Client: The target is a protein containing the N-terminal domain of transcription regulator TrmB, from Thermoplasmata. Where does my 88-residue minibinder sit on it?

Target: MECSDIFRCLFNIGDNELKIYKKMIGRQYRVDELGKIIGKDRSTVQRILQKLIECGIVKRYRKIIKEGGGYYYVYKSLPPEELKNWINKCIEKWYSEMKNAIKNFDEFI

Starting binder: QNSSQMERIMSINLLEAIRLLAKVLKILKKGVSPKNIKKAVKLYRKAEASLVRGAGKDPGLARGVLFLLREFVRRDPEFRPVYDAANQ

The predicted pose of the binder on its target:
């Protein structure tokens, strides 16, 4: 994921998205479980989860049911320390790219 | 229509912001007098405006690029006088 994409997503995170992200730190949940926990319907939770996945701060995992061959999905948040490290790396990359672009601007014709 | 068109629009506005920031730097290298700071802040505000225009109707992108630009001028010793004057 590009660094500009994470900031676009993060500055679009609302209270419901943050609440769900926090619930899944160190734990994994099914959509139905999250709906019960935050008091929202399934479609609302799925929309929030998709937004968080697109930002790269939540991952979906398929769990295989041993008998019957079915599966279900669980969701887990990126740990806060990993998120902080990723944000800091992006800020450093942005700084370096901007400094280089400004320094090299007068070399354009 | 898609992310490709948005990326092209953002690239044009980013290039204009870089051009404006290069002018800010040239002014600040002459000295950080009140007159030079006033000129530099005006150009810096235009660079902010250019990035916001590049974000279009995406408020998250607009807030994100402003955050990144402000972090850049806050951290850089050569641009810090503009940050102090504009974002206090």

Consultant: On a mostly helical site, whose hydrophobic face includes the target's Phe7, Phe11, Trp94, Tyr95, Met98, Ile102 and Phe105, bordered by Arg8 and Lys99. All structures and binding effects here are computed, not measured.

Client: Each mutant builds on the best design so far, the parent. What about swapping binder glycine 60 to isoleucine, leucine 61 to tyrosine and glutamate 78 to glutamine?

Consultant: That mutant is predicted to bind far worse, with no reliable pose. In the parent, Gly60's backbone hydrogen-bonds to target Asn12, Leu61 rests against target Arg8, and Glu78 pairs with target Lys99. Crowding or lost charge could be responsible.

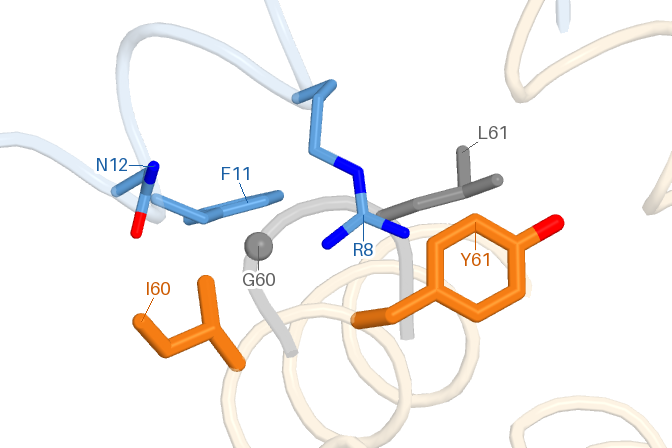
Glycine 60 to isoleucine and leucine 61 to tyrosine, with old side chains gray, new ones orange, and target Arg8, Phe11 and Asn12 blue. The close-ups each come from a single predicted structure, whose polar contacts are dashed; the discussion ignores those that don't recur across predictions.

Client: Aspartate 58 to glutamate, leucine 68 to tyrosine and arginine 75 to leucine?

Consultant: Predicted binding is far worse, and placement is uncertain. The parent's Leu68 nestles against target Phe7 and Trp94, while Asp58 and Arg75 form salt bridges with target Arg8 and Glu92. Tyrosine may be too bulky, but the swaps cannot be separated.

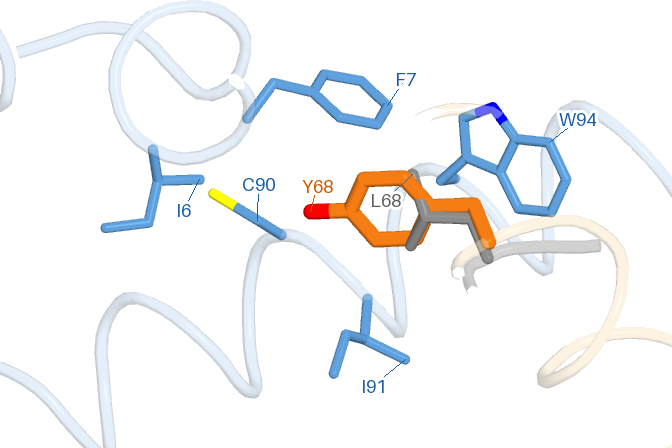
Leucine 68 to tyrosine, near target Phe7, Ile91 and Trp94.

Client: Aspartate 76 to leucine?

Consultant: This swap alone is predicted to bind far worse, leaving no convincing pose. Asp76 hydrogen-bonds to target Tyr95 and pairs with target Lys99. Leucine can do neither, which probably explains the loss.

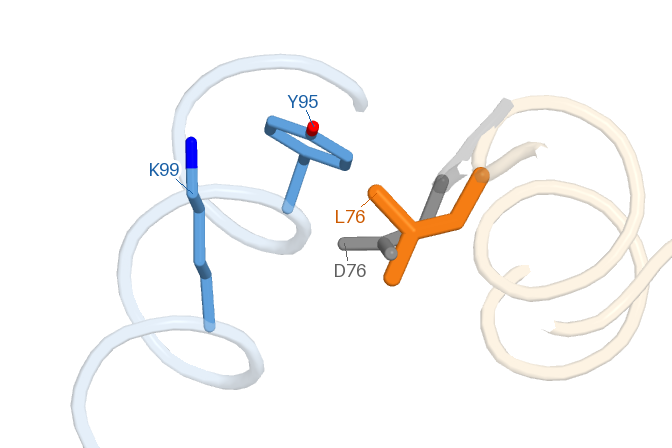
Aspartate 76 to leucine, beside target Tyr95 and Lys99.

Client: Phenylalanine 72 to leucine?

Consultant: It is predicted to bind far worse and cannot be placed reliably. The parent's ring spans target Tyr95, Met98, Lys99 and Ile102. Leucine is also hydrophobic, but presumably too small to fill that space.

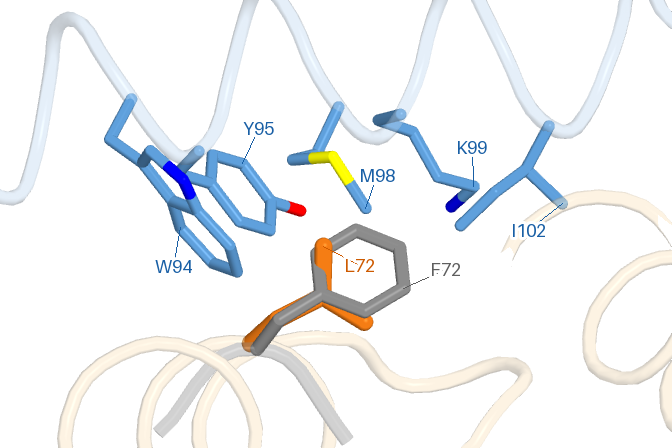
Phenylalanine 72 to leucine, among target Tyr95, Met98, Lys99 and Ile102.

Client: Serine 3 to leucine, methionine 10 to proline and valine 65 to serine?

Consultant: This mutant is predicted to bind better and becomes the parent. Ser3 has no lasting contact, whereas Leu3 lies against target Trp94, Glu97 and Ala101. Binder Ser4 and Gln5 also gain contacts, though Asp58 and Asp76 lose some packing. Positions 10 and 65 stay off the target. Leucine may anchor the N-terminal loop, but no mutant isolates it.

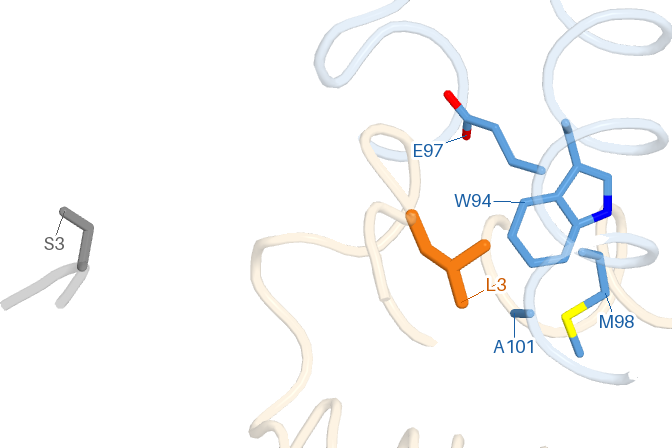
Serine 3 to leucine, with the designs superimposed, near target Trp94, Glu97 and Ala101.

Client: Isoleucine 12 to alanine and tyrosine 44 to phenylalanine?

Consultant: Better binding is predicted, so both carry forward. Neither position steadily touches the target before or after, and binder Asp58 loses its hydrogen bond to target Asn12. The contacts do not explain this gain.

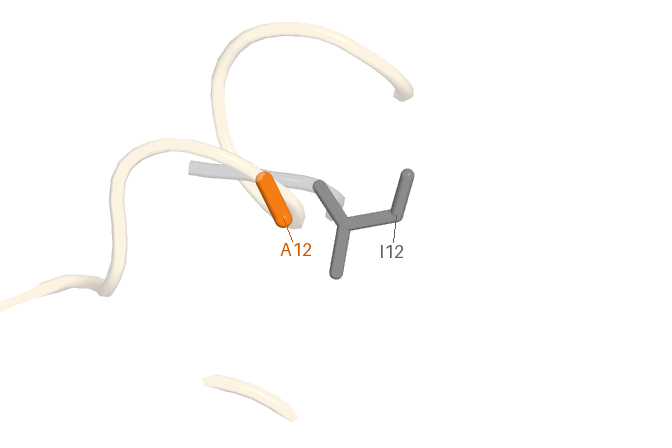
Isoleucine 12 to alanine, with no target residue close enough to draw.

Client: Binder arginine 8 to glutamate and aspartate 58 to alanine?

Consultant: The pair is predicted to bind far worse. Binder position 8 gains a salt bridge with the target's Arg8, but now faces its former partner, target Asp5, with a like charge. Ala58 loses aspartate's bridge to target Arg8. Either cost might outweigh the new pairing.

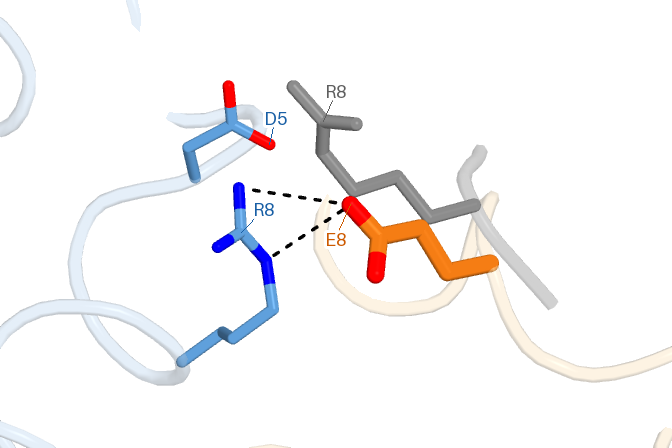
Binder arginine 8 to glutamate, beside target Asp5 and Arg8.

Client: Leucine 15 to isoleucine?

Consultant: Predicted binding is about the same, so the parent stays. Both side chains only graze target Phe105, so their branching probably matters little.

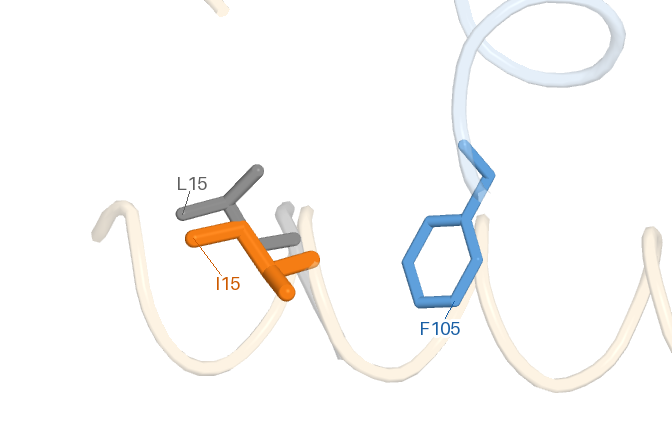
Leucine 15 to isoleucine, near target Phe105.

Client: Glycine 60 to aspartate, phenylalanine 67 to valine and leucine 68 to tryptophan?

Consultant: That combination is predicted to bind far worse, without a dependable pose. The parent's Phe67 covers target Phe7, Phe11 and Ile91. Valine could leave a gap there, while tryptophan could crowd target Trp94, and aspartate could disturb the backbone bond to target Asn12.

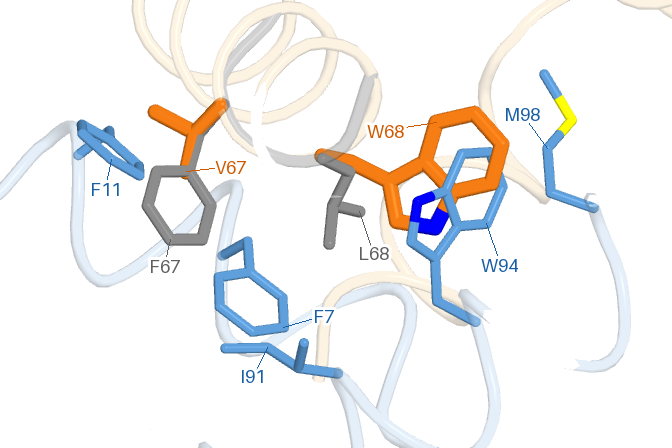
Leucine 68 to tryptophan and phenylalanine 67 to valine, overlaid on the parent's pose, near target Phe7, Phe11, Ile91 and Trp94.

Client: Binder arginine 8 to lysine and alanine 22 to isoleucine?

Consultant: Little changes in predicted binding, and neither is kept. Lysine preserves the salt bridge to target Asp5. Ile22 presses against target Phe105 and Asp106, which alanine only brushes, but binder Ile18 loses touch with target Ala101.

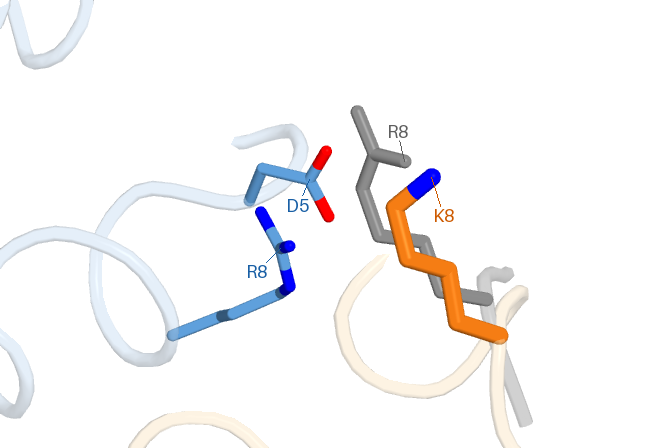
Binder arginine 8 to lysine, beside target Asp5 and Arg8.

Client: Methionine 6 to proline and arginine 63 to lysine?

Consultant: The mutant is predicted to bind about as well as the parent, which stays. Pro6 gives up methionine's contact with target Trp94. Lys63 still leans on target Phe11 but lacks arginine's hydrogen bond to its backbone. Both lost contacts appear dispensable.

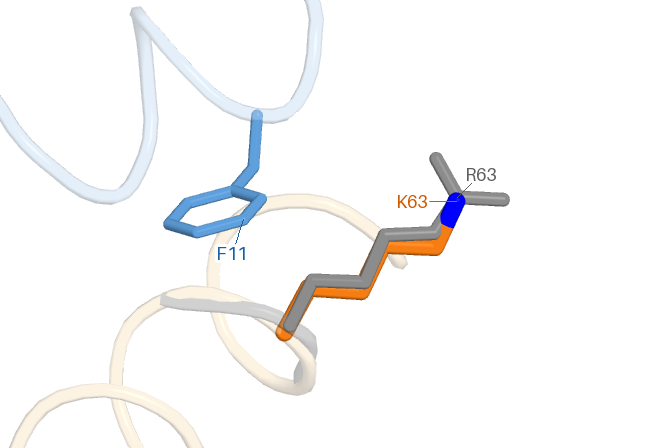
Arginine 63 to lysine, beside target Phe11.

Client: Leucine 21 to phenylalanine, leucine 68 to glutamine and phenylalanine 72 to valine?

Consultant: Far worse binding is predicted, and the pose shifts. Positions 21 and 68 keep their partners, but Val72 reaches only target Met98, losing Tyr95, Lys99 and Ile102. That fits the earlier leucine swap at 72, although polar glutamine against aromatic rings may also cost something.

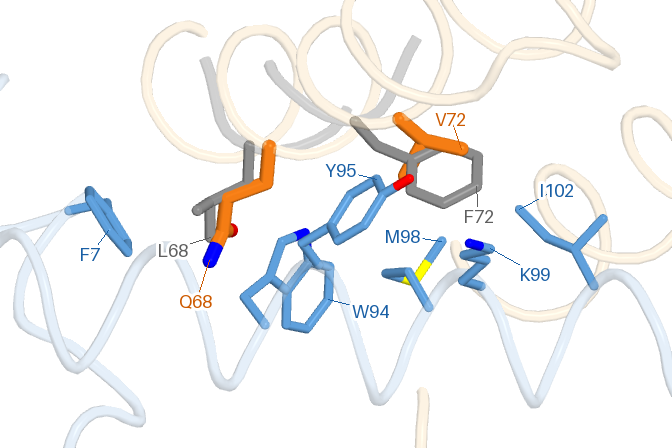
Phenylalanine 72 to valine and leucine 68 to glutamine, near target Phe7, Trp94, Tyr95 and Met98.

Client: Glycine 60 to glutamate?

Consultant: It is predicted to bind far worse, and no trustworthy pose emerges. Glycine probably lets the backbone approach target Asn12 closely enough to hydrogen-bond. A lack of room would also fit the mutants carrying isoleucine or aspartate here.

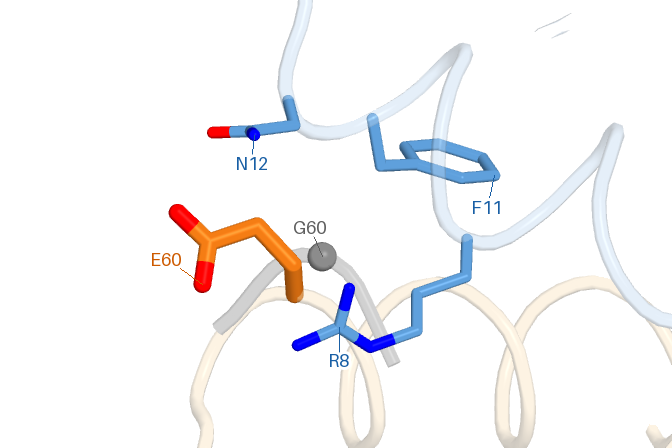
Glycine 60 to glutamate, near target Arg8, Phe11 and Asn12.

Client: Glutamate 7 to aspartate?

Consultant: Predicted binding is essentially unchanged, so the swap is dropped. The shorter side chain escapes the like charge of target Glu2 but loosens its contact with target Ser4, perhaps an even trade.

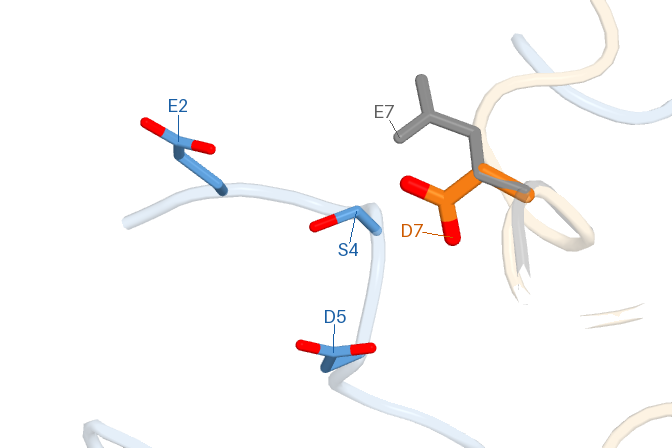
Glutamate 7 to aspartate, near target Glu2, Ser4 and Asp5.

Client: Asparagine 2 to proline?

Consultant: This one is predicted to bind better and becomes the parent. Asn2 has no stable contact, and Pro2 only skims target Glu97, while binder Gln5 trades target Trp94 for Cys90. Proline may stiffen the loop helpfully, but its own contact explains little.

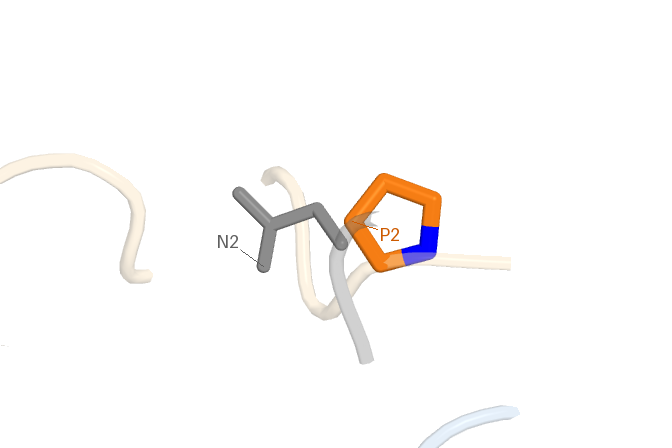
Asparagine 2 to proline, with no target residue close enough to draw.

Client: Binder arginine 8 to serine and leucine 15 to methionine?

Consultant: It is predicted to bind much like the parent, which stays. Ser8 hydrogen-bonds to target Arg8 but forfeits the bridge to target Asp5, and Met15 meets target Phe105 more fully. Binder Ser4 gains contacts as Leu3 and Gln5 lose some, so the changes may cancel.

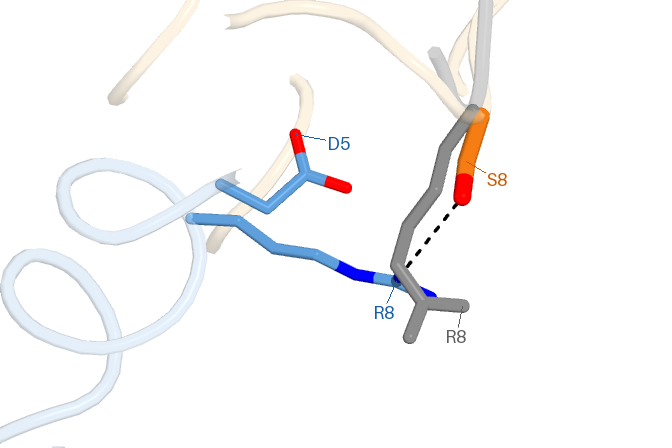
Binder arginine 8 to serine, beside target Asp5 and Arg8.

Client: Which design comes out best overall?

Consultant: The one carrying Pro2, Leu3, Pro10, Ala12, Phe44 and Ser65. It is predicted to bind far better than the start, with a confidently modelled interface.

Final binder: QPLSQMERIPSANLLEAIRLLAKVLKILKKGVSPKNIKKAVKLFRKAEASLVRGAGKDPGLARGSLFLLREFVRRDPEFRPVYDAANQ

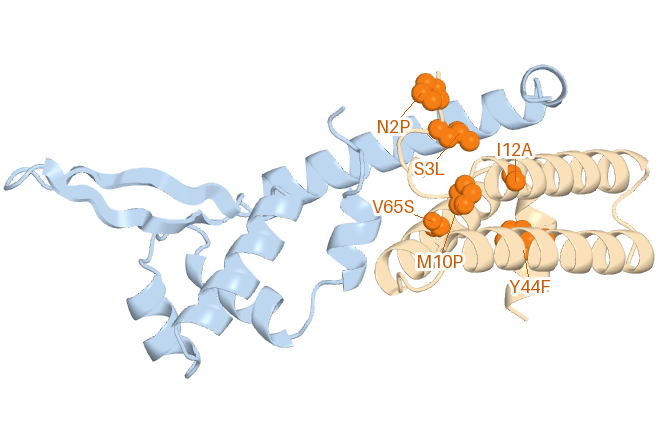
The final complex, with the target pale blue, the binder pale orange and side chains that differ from the start as orange spheres.

Client: What does this target want from a binder?

Consultant: The predictions favor a hydrophobic core built on binder Ile18, Phe67, Leu68 and Phe72. Single swaps give the clearest guidance: a large aromatic ring at 72, aspartate at 76 facing target Tyr95 and Lys99, and glycine at 60 beside target Asn12. Support for keeping binder Asp58, Phe67 and Leu68 comes from combined swaps, and for Ile18 only from its contacts.

They also favor an N-terminal loop lying against the target, with proline at 2 and probably leucine at 3. Binder positions 7, 15, 22 and 63 tolerate the modest changes tried, and 8 accepts lysine or serine. Avoid shrinking 72, making 76 hydrophobic or adding bulk at 60.